# A nanobody against YceI: what the interface accepts at each position

The target is the polyisoprenoid-binding protein YceI from Thermonema.

Target, YceI: MKTWKVDPTHAVVEFAVPHMVIGEVVGVFQRFEASLKVPSLEFEQAQLSARIETASIFTNHEPRDKHLCSADFFDTEHFPYMTFESRRFVSKGNRTYDIEGMLEIKGRALPFTLHAQYKGLQMDPWGNDRLGFAAEGKLNRILWGLTWNNLLQNGAYLIGHEVRLRIACELITEEAYKKLFAQG

Starting nanobody, each chain being numbered sequentially: QVQLVESGGGLVQAGGSLRLSCAASGFIENIFSMGWYRQAPGKEREFVAAIPRLDDSTYYADSVKGRFTISRDNAKNTVYLQMNSLKPEDTAVYYCAVKGLLYGGGSRLIDYWGQGTQVTVSS

Computed backbone of the complex, before any changes:
């Protein structure tokens, strides 16, 4: 059993939600960590744990980011983190996996599945092994209590309920991860 | 820009305790980790302890394991170092350090340093 950590310098957690029916709001969460525990790269035996700081939400529009942190949305003072804990990795072939688990947002933990692709193992120029992953998912934000909205004059909602997630990351060994803290 | 303010240094007898604190302010929303380094006279700066913002792990230099405890208060962007069983060898200027995650064409870690606080342990 070996522990791999997301390298924060080579990772992105992106989301998109429909806006005004015809557009999207796209953003990222800038602060997160994740650990993957896996025996000998046997990913069906793996356990993923992830934590995202909700106040790190960034949509490149400061008034929107402030509103997303307020009690209308994430309420980051009372709910500083979202978490994901995997229960099961199910191979779907071609280096793809459904990662079934529990996603907790605003104190509500509900079943959620990430659709992941393992991109391979490479050694970096400094001799450290790296795993590559991409993942995506969809969720209905209403189920987690993210219910703020407005009605347009035509009766449609200002903000869609389906949030799309896109994740790309490189994982490094726990030993290499520790070096990020000890280097001056 | 990030600003780091250390406090809690001073003179203490061997076997005593001190608690250092460091508050980060300014453009700090992208903190990856906070920690402590020290530099004794005539020596290079050395790592003491670090704590990630989101990970529950703590990391220590071998020379301080079991005697020093690092902790954090993320709401205040503050890191603490409880130093127990102090020895004359612990005498140094202690620097708070923050590793920030900067975004651009690719993310990178950048070190920010405090001004330092003197810790002197008398025999």
């Amino acid at each position: 059993m070996k522990t791999w950590k997301v390298d924060p310098t080579h990772a992105v957690v992106e989301f998109a939600v429909p806006h005004m029916v015809i557009g999207e709001v796209v953003g990222v969460f800038q602060r997160f960590e994740a650990s993957l525990k896996v025996p000998s790269l046997e990913f069906e035996q793996a356990q993923l744990s992830a934590r995202i700081e909700t106040a790190s939400i960034f949509t490149n529009h400061e008034p929107r980011d402030k509103h997303l942190c307020s009690a209308d949305f994430f309420d980051t003072e009372h709910f500083p983190y979202m978490t994901f804990e995997s229960r099961r990795f199910v191979s779907k072939g071609n280096r793809t996996y459904d990662i079934e688990g529990m996603l907790e947002i605003k104190g509500r933990a509900l079943p959620f599945t990430l659709h992941a692709q393992y991109k391979g193992l490479q050694m970096d120029p400094w001799g450290n092994d790296r795993l590559g992953f991409a993942a995506e998912g969809k969720l209905n934000r209403i189920l987690w209590g993210l219910t703020w909205n407005n009605l347009l004059q035509n009766g449609a909602y200002l903000i869609g309920h389906e949030v799309r997630l896109r994740i790309a990351c490189e994982l490094i060994t726990e030993e290499a991860y520790k070096k990020l803290f000890a280097q001056g | 820009q990030v600003q780091l303010v250390e406090s809690g240094g001073g003179l203490v007898q061997a076997g005593g305790s001190l608690r250092l604190s460091c508050a980060a302010s300014g453009f700090i929303e992208n903190i990856f980790s906070m920690g402590w380094y020290r530099q004794a006279p005539g020596k290079e700066r050395e790592f003491v302890a670090a704590i990630p913002r989101l990970d529950d792990s703590t990391y220590y230099a071998d020379s301080v394991k079991g005697r020093f405890t690092i902790s954090r208060d993320n709401a205040k962007n503050t890191v603490y170092l409880q130093m127990n069983s102090l020895k004359p060898e612990d005498t140094a200027v202690y620097y708070c350090a923050v590793k920030g995650l900067l975004y651009g064409g690719g993310s990178r870690l950048i070190d920010y340093w405090g001004q330092g606080t003197q810790v002197t342990v008398s025999s």

Every structure and every binding effect described here was computed, and none was measured.

## CDR3 beside T9, and the tip of CDR2

Binding by the S107A mutant was predicted to resemble that of the starting design, so the starting design remained the current lead. S107 lies in CDR3, where it rested against T9, in a loop of the target. The alanine kept that contact, and Y59 of the binder gained packing on the target's Y177. The serine hydroxyl had made no hydrogen bond to the target in the model, which probably explains why removing it mattered so little.

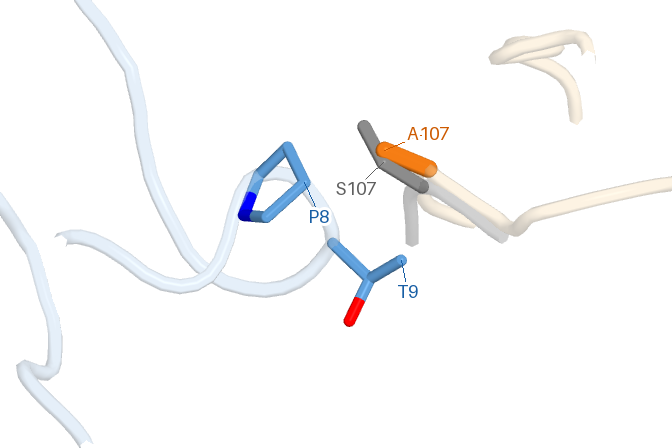
Close-up of S107A with the target's P8 and T9; the old side chain is gray, the new one orange and the target's residues blue. Dashes in these pictures mark polar contacts in a single prediction; only those that persist from model to model count as bonds in the text.

In terms of binding the target, L54E was expected to make the binder far inferior to the current lead, which was kept. L54, in CDR2, was packed among the target's R31, F32, E33, E53 and Y81, and its backbone hydrogen-bonded to R51. The model found no placement for the glutamate that could be trusted. A likely reason is that a charged side chain poorly replaces a greasy one in a site lined partly by F32 and Y81, with two target glutamates close by.

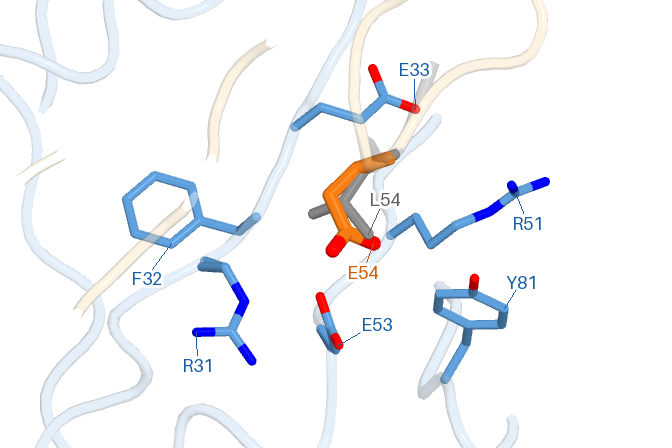
Close-up of L54E, laid onto the earlier design's pose, with the target's R31, F32, E33, R51, E53 and Y81.

## CDR1, CDR2 and CDR3 around F181

The complex between the target and the F32M/L109E mutant was predicted to bind much less tightly than the current lead, and neither mutation was carried forward. F32, in CDR1, packed on the target's P8, Y177, L180 and F181. L109, in CDR3, packed on T9 and L180. No reliable pose emerged for the pair. Methionine gives up the aromatic ring, and glutamate puts a charge where a greasy side chain had met L180. Either change could have hurt, and the double mutant cannot say which did.

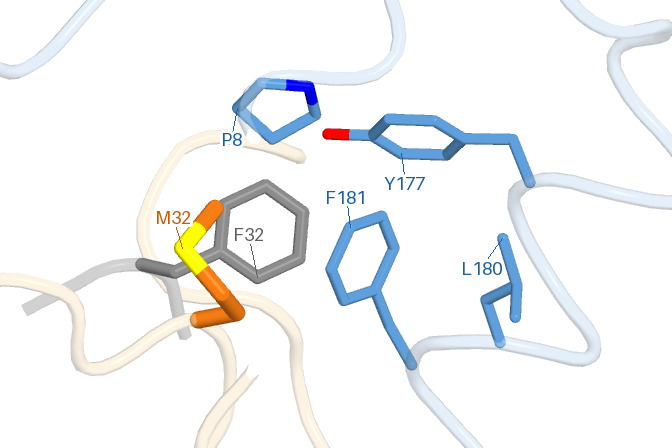
Close-up of F32M with the target's P8, Y177, L180 and F181.

Carrying P52Y and D111Q, the binder was expected to attach to the target far less firmly than the current lead did, so both were dropped. P52, in CDR2, packed on the target's F181, while D111, in CDR3, sat at the margin of the interface near Q183 and G184. The mutant's pose was too uncertain to show new contacts. Tyrosine is much bulkier than proline and may have crowded the surface around F181, but the two mutations were not separated.

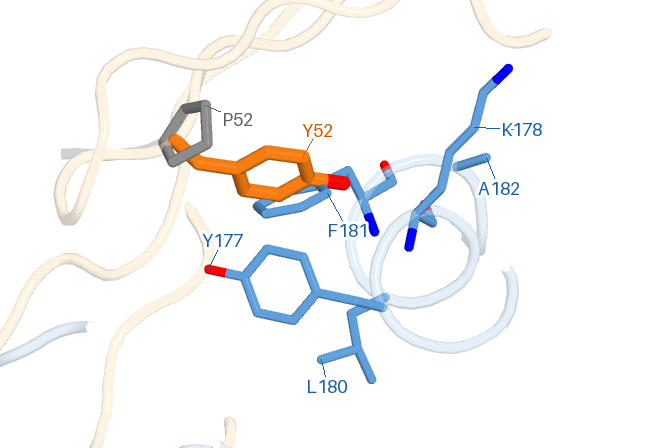
Close-up of P52Y, laid onto the earlier design's pose, with the target's Y177, K178, L180, F181 and A182.

## The Q30 loop and the outer edges

Binding by the Y103E mutant was predicted to trail that of the current lead, which stayed as it was. Y103, in CDR3, packed on the target's Q30 through its side chain and hydrogen-bonded to that residue's backbone. The glutamate could not be placed with confidence. It is shorter than tyrosine and negatively charged, so it probably could not stand in for both contacts.

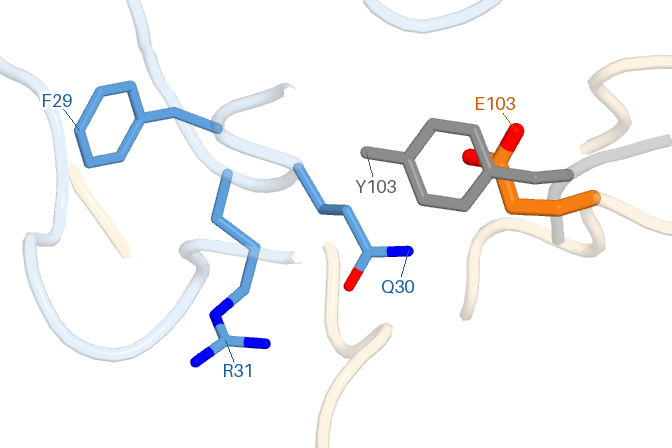
Close-up of Y103E with the target's F29, Q30 and R31.

In terms of binding the target, E29T together with K99T presumably made the binder far inferior to the current lead, and neither was kept. E29, in CDR1, used its backbone to hydrogen-bond to the target's R31. K99, in CDR3, used its side chain to hydrogen-bond to the backbone of L180 and Q183, and also packed on L180 and F181. The model gave no dependable pose for the mutant. Threonine is much shorter than lysine and would be unlikely to cover the same ground, but the share owed to E29T is unknown.

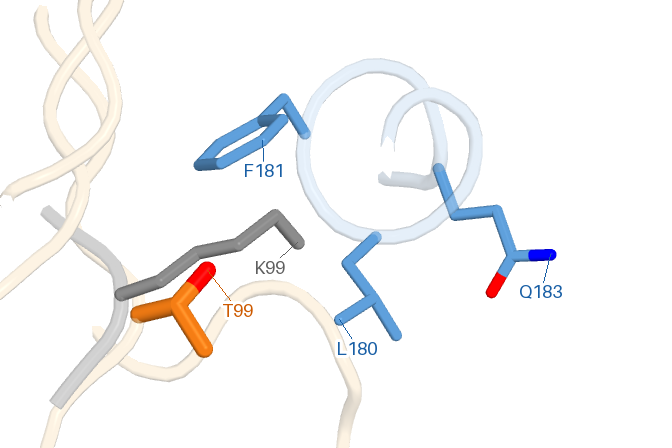
Close-up of K99T, laid onto the earlier design's pose, with the target's L180, F181 and Q183.

The complex between the target and the N30D mutant was predicted to bind less tightly than the current lead, so N30 was retained. This CDR1 asparagine packed on the target's Q30. Aspartate is nearly the same size but carries a negative charge, and where it would settle was unclear in the model. Q30 offers no opposite charge to repay it, though R31 is next in the chain, so the contacts do not really explain the loss.

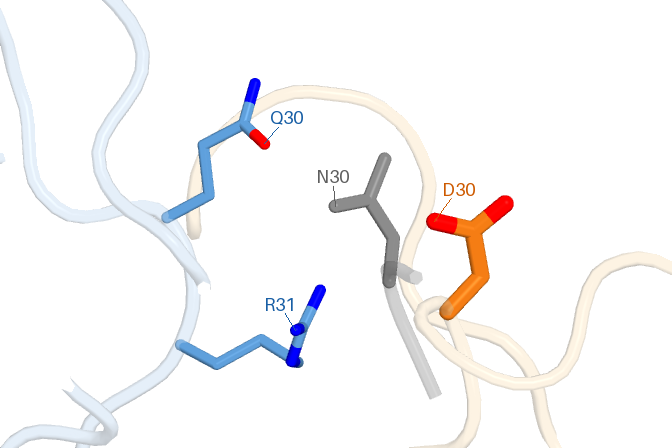
Close-up of N30D with the target's Q30 and R31.

## CDR1 against F181, and the CDR2 tip

Carrying S33A and D111T, the binder was expected to attach to the target more firmly than the current lead did, and this double mutant became the new lead. S33, in CDR1, had packed on the target's F181, and A33 still did. At the edge of CDR3, D111 had lain near Q183 and G184, and T111 lay near G184 alone. Elsewhere, the binder's Y59 gained packing on Y177 while K99 lost its packing on L180. Alanine may suit the aromatic F181 better than a polar serine does, but the two mutations came together and the credit cannot be divided.

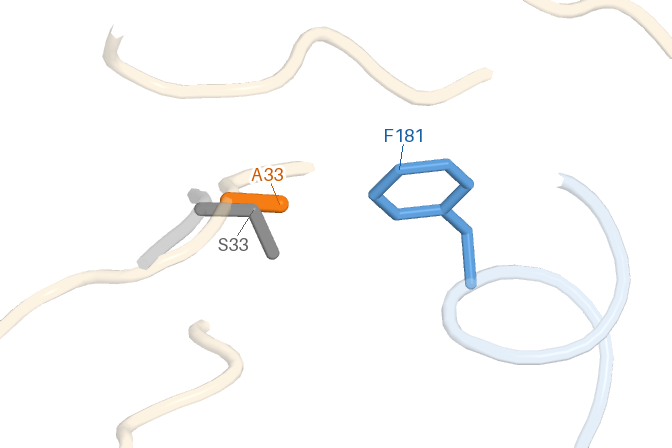
Close-up of S33A with the target's F181.

Binding by the L54F mutant, built on that new lead, was predicted to trail it by a wide margin, and L54 was kept. The leucine still sat among the target's R31, F32, E33, E53 and Y81, with its backbone hydrogen-bonded to R51. The phenylalanine had no pose worth trusting. It is as greasy as leucine, so polarity cannot be the problem; its larger, flat ring may simply not fit the space.

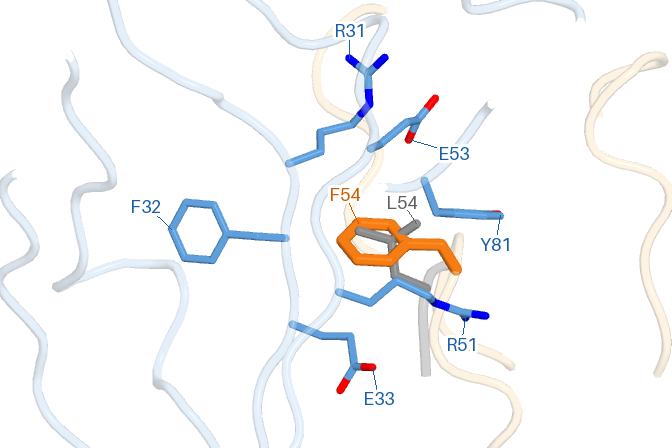
Close-up of L54F with the target's R31, F32, E33, R51, E53 and Y81.

In terms of binding the target, I31E presumably made the binder on par with the current lead, so the lead did not change. I31, in CDR1, had only a marginal contact with the target's R31, and E31 had no more. A glutamate near an arginine might suggest a salt bridge, but none formed in the model. The binder's R72 was no longer close to the target's R51, which relieved a pairing of like charges without a visible benefit. The side chain was probably too far from the target to matter much.

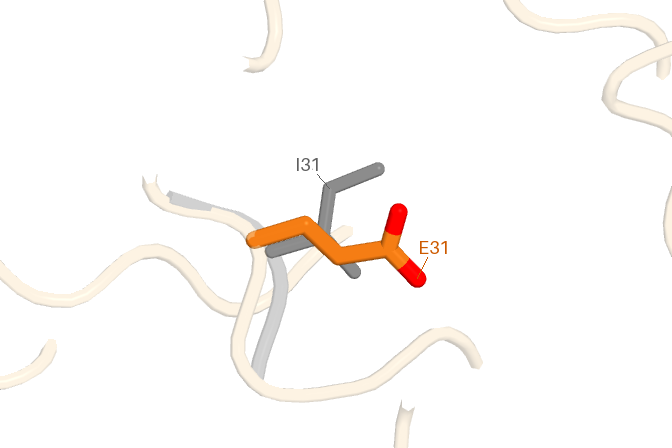
Close-up of I31E, where no target residue is close enough to be drawn.

## F32, P52 and L54

The complex between the target and the F32G/Y103L mutant was predicted to bind much less tightly than the current lead, and both mutations were discarded. F32 packed on the target's P8, Y177, L180 and F181, and Y103 both packed on Q30 and hydrogen-bonded to its backbone. The pose of the mutant was not reliable. Glycine has no side chain to cover the first patch, and leucine's side chain cannot hydrogen-bond at the second, so both changes may have cost binding in proportions the model leaves open.

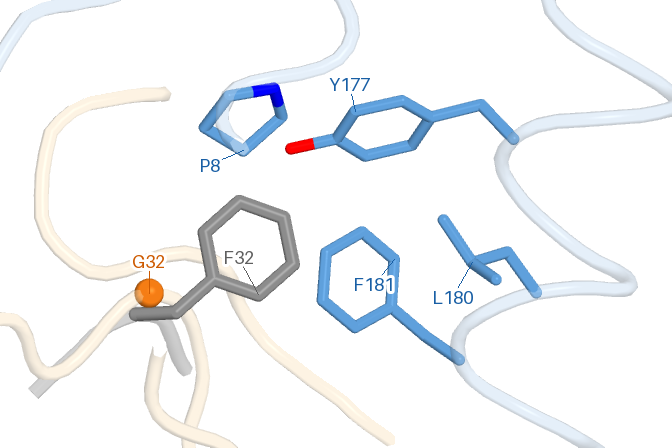
Close-up of F32G with the target's P8, Y177, L180 and F181.

Carrying P52K, the binder was expected to attach to the target less firmly than the current lead did, so P52 stayed. Here the model did show the new side chain. K52 kept the packing on the target's F181 and added packing on Y177, a hydrogen bond to Y177 and a salt bridge with E33. It also came close to the target's K5, and the binder's D55 lost its own salt bridge with that lysine. L54 traded packing on R31 for packing on R51, Y103 gained packing on V28, and R72 moved away from R51. The repulsion from K5 and the lost salt bridge probably outweighed the gains.

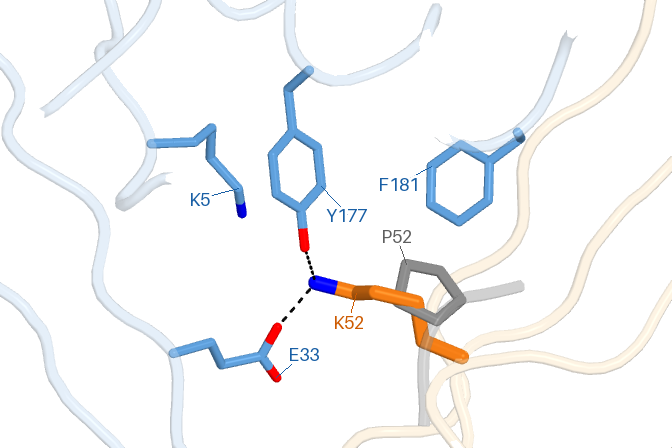
Close-up of P52K with the target's K5, E33, Y177 and F181.

Binding by the L54Y mutant was predicted to fall far short of that of the current lead, which was left unchanged. The site was the same one, formed by the target's R31, F32, E33, E53 and Y81, with the backbone bond to R51. No trustworthy pose was found for the tyrosine. Like phenylalanine, it is larger than leucine and has a rigid ring, so poor fit is again a reasonable guess.

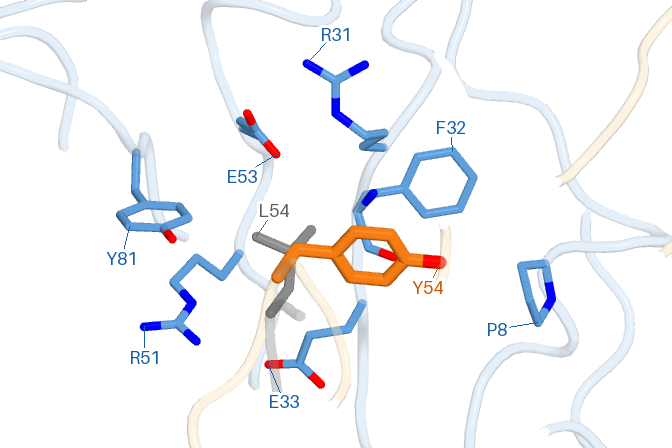
Close-up of L54Y with the target's P8, R31, F32, E33, R51, E53 and Y81.

## The Q30 loop, the CDR2 tip and the F181 helix

In terms of binding the target, Y103R presumably made the binder superior to the current lead, and it was carried forward. Y103 had packed on the target's Q30 and hydrogen-bonded to its backbone. R103 kept both contacts, added hydrogen bonds to the backbone of P8 and A11, and packed on F32. Arginine is long and can form several hydrogen bonds at once, which probably suits a stretch of exposed backbone.

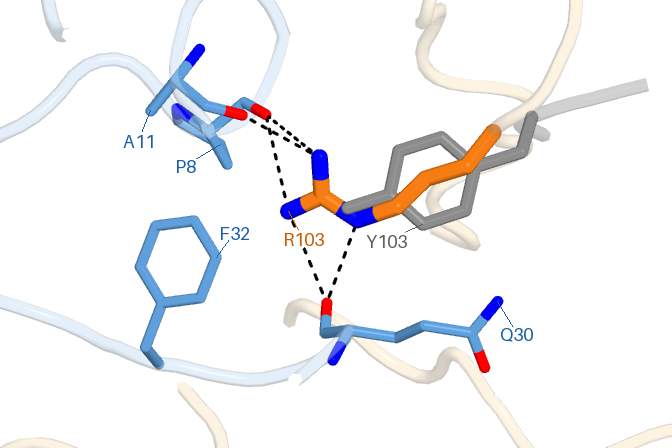
Close-up of Y103R with the target's P8, A11, Q30 and F32.

The complex between the target and the L54F mutant, now tried alongside R103, was predicted to bind much less tightly than the current lead, so the leucine remained. This time the phenylalanine was placed. It packed on the target's R31, F32, E33 and Y81 and kept the backbone bond to R51, but it lost the packing on E53. The binder's Y37 also lost its packing on A182. These losses look small beside the predicted drop; strain from the larger ring is possible, but the contacts do not show it.

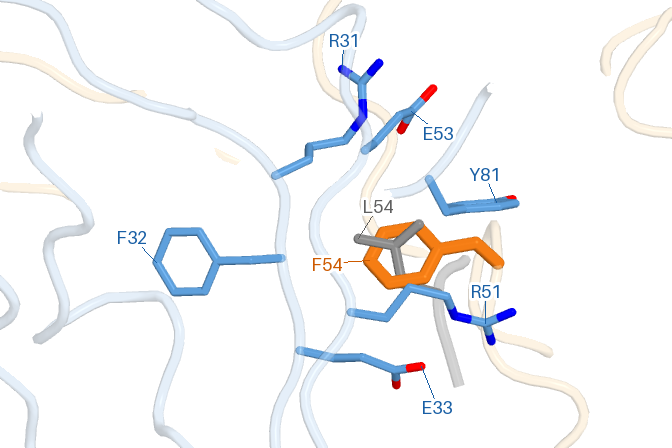
Close-up of L54F, in the design carrying R103, with the target's R31, F32, E33, R51, E53 and Y81.

Carrying F32W, the binder was expected to attach to the target more firmly than the current lead did, and the mutation was kept. W32 held all of F32's packing, on the target's P8, Y177, L180 and F181, and added a hydrogen bond to E33. Around it, Y59 gained a hydrogen bond to E174, Y37 shifted its packing from A182 to F181, P52 shifted from F181 to Y177, and F47 lost A182. Tryptophan offers a larger aromatic surface than phenylalanine and can also hydrogen-bond, which probably explains the gain.

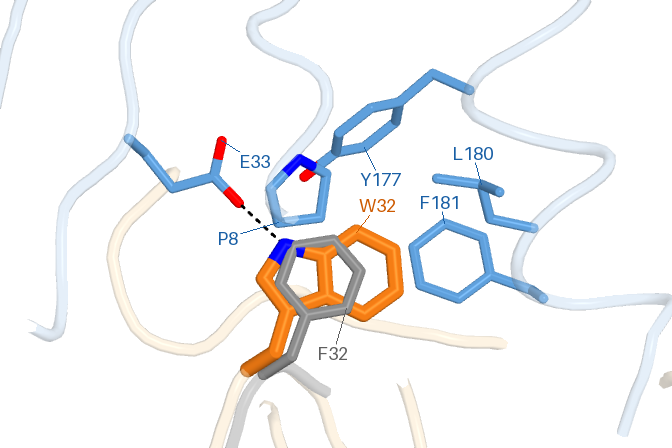
Close-up of F32W with the target's P8, E33, Y177, L180 and F181.

That mutant was the best design overall, carrying F32W, S33A, Y103R and D111T. It was predicted to bind far better than the starting nanobody, though its modelled interface deserves only moderate confidence.

Final nanobody: QVQLVESGGGLVQAGGSLRLSCAASGFIENIWAMGWYRQAPGKEREFVAAIPRLDDSTYYADSVKGRFTISRDNAKNTVYLQMNSLKPEDTAVYYCAVKGLLRGGGSRLITYWGQGTQVTVSS

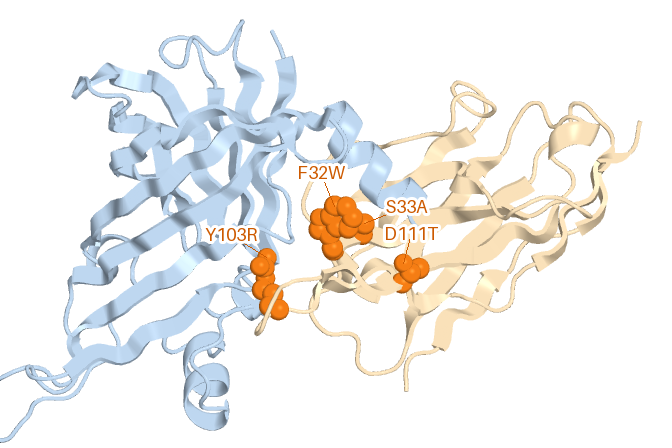
The whole final complex, with the target pale blue, the binder pale orange and the side chains that differ from the start shown as orange spheres.

## What YceI wants from a binder

The predictions favor a large aromatic side chain at position 32, against the target's P8, Y177, L180 and F181. Tryptophan was preferred to phenylalanine, and methionine and glycine appeared only in double mutants that fared far worse. Beside it, a small residue at 33 fits against F181; alanine looks good there, although it was tested only with D111T.

Position 54 is the strictest. The predictions favor leucine among R31, F32, E33, E53 and Y81, and disfavor glutamate, phenylalanine and tyrosine alike. At 52 they favor proline: lysine was worse despite new contacts, and tyrosine fared badly in company with D111Q. A positive charge here risks repulsion from K5, which D55 of the binder can otherwise engage.

At position 103, the predictions favor a long side chain that can hydrogen-bond to the target's backbone around Q30 and A11. Arginine did this best, tyrosine was acceptable, and glutamate was worse. N30 is better left uncharged. K99 and L109 are probably worth keeping, but each was changed only alongside another residue. Positions 31 and 107 tolerated their single changes, so they offer room to adjust other properties with little predicted cost.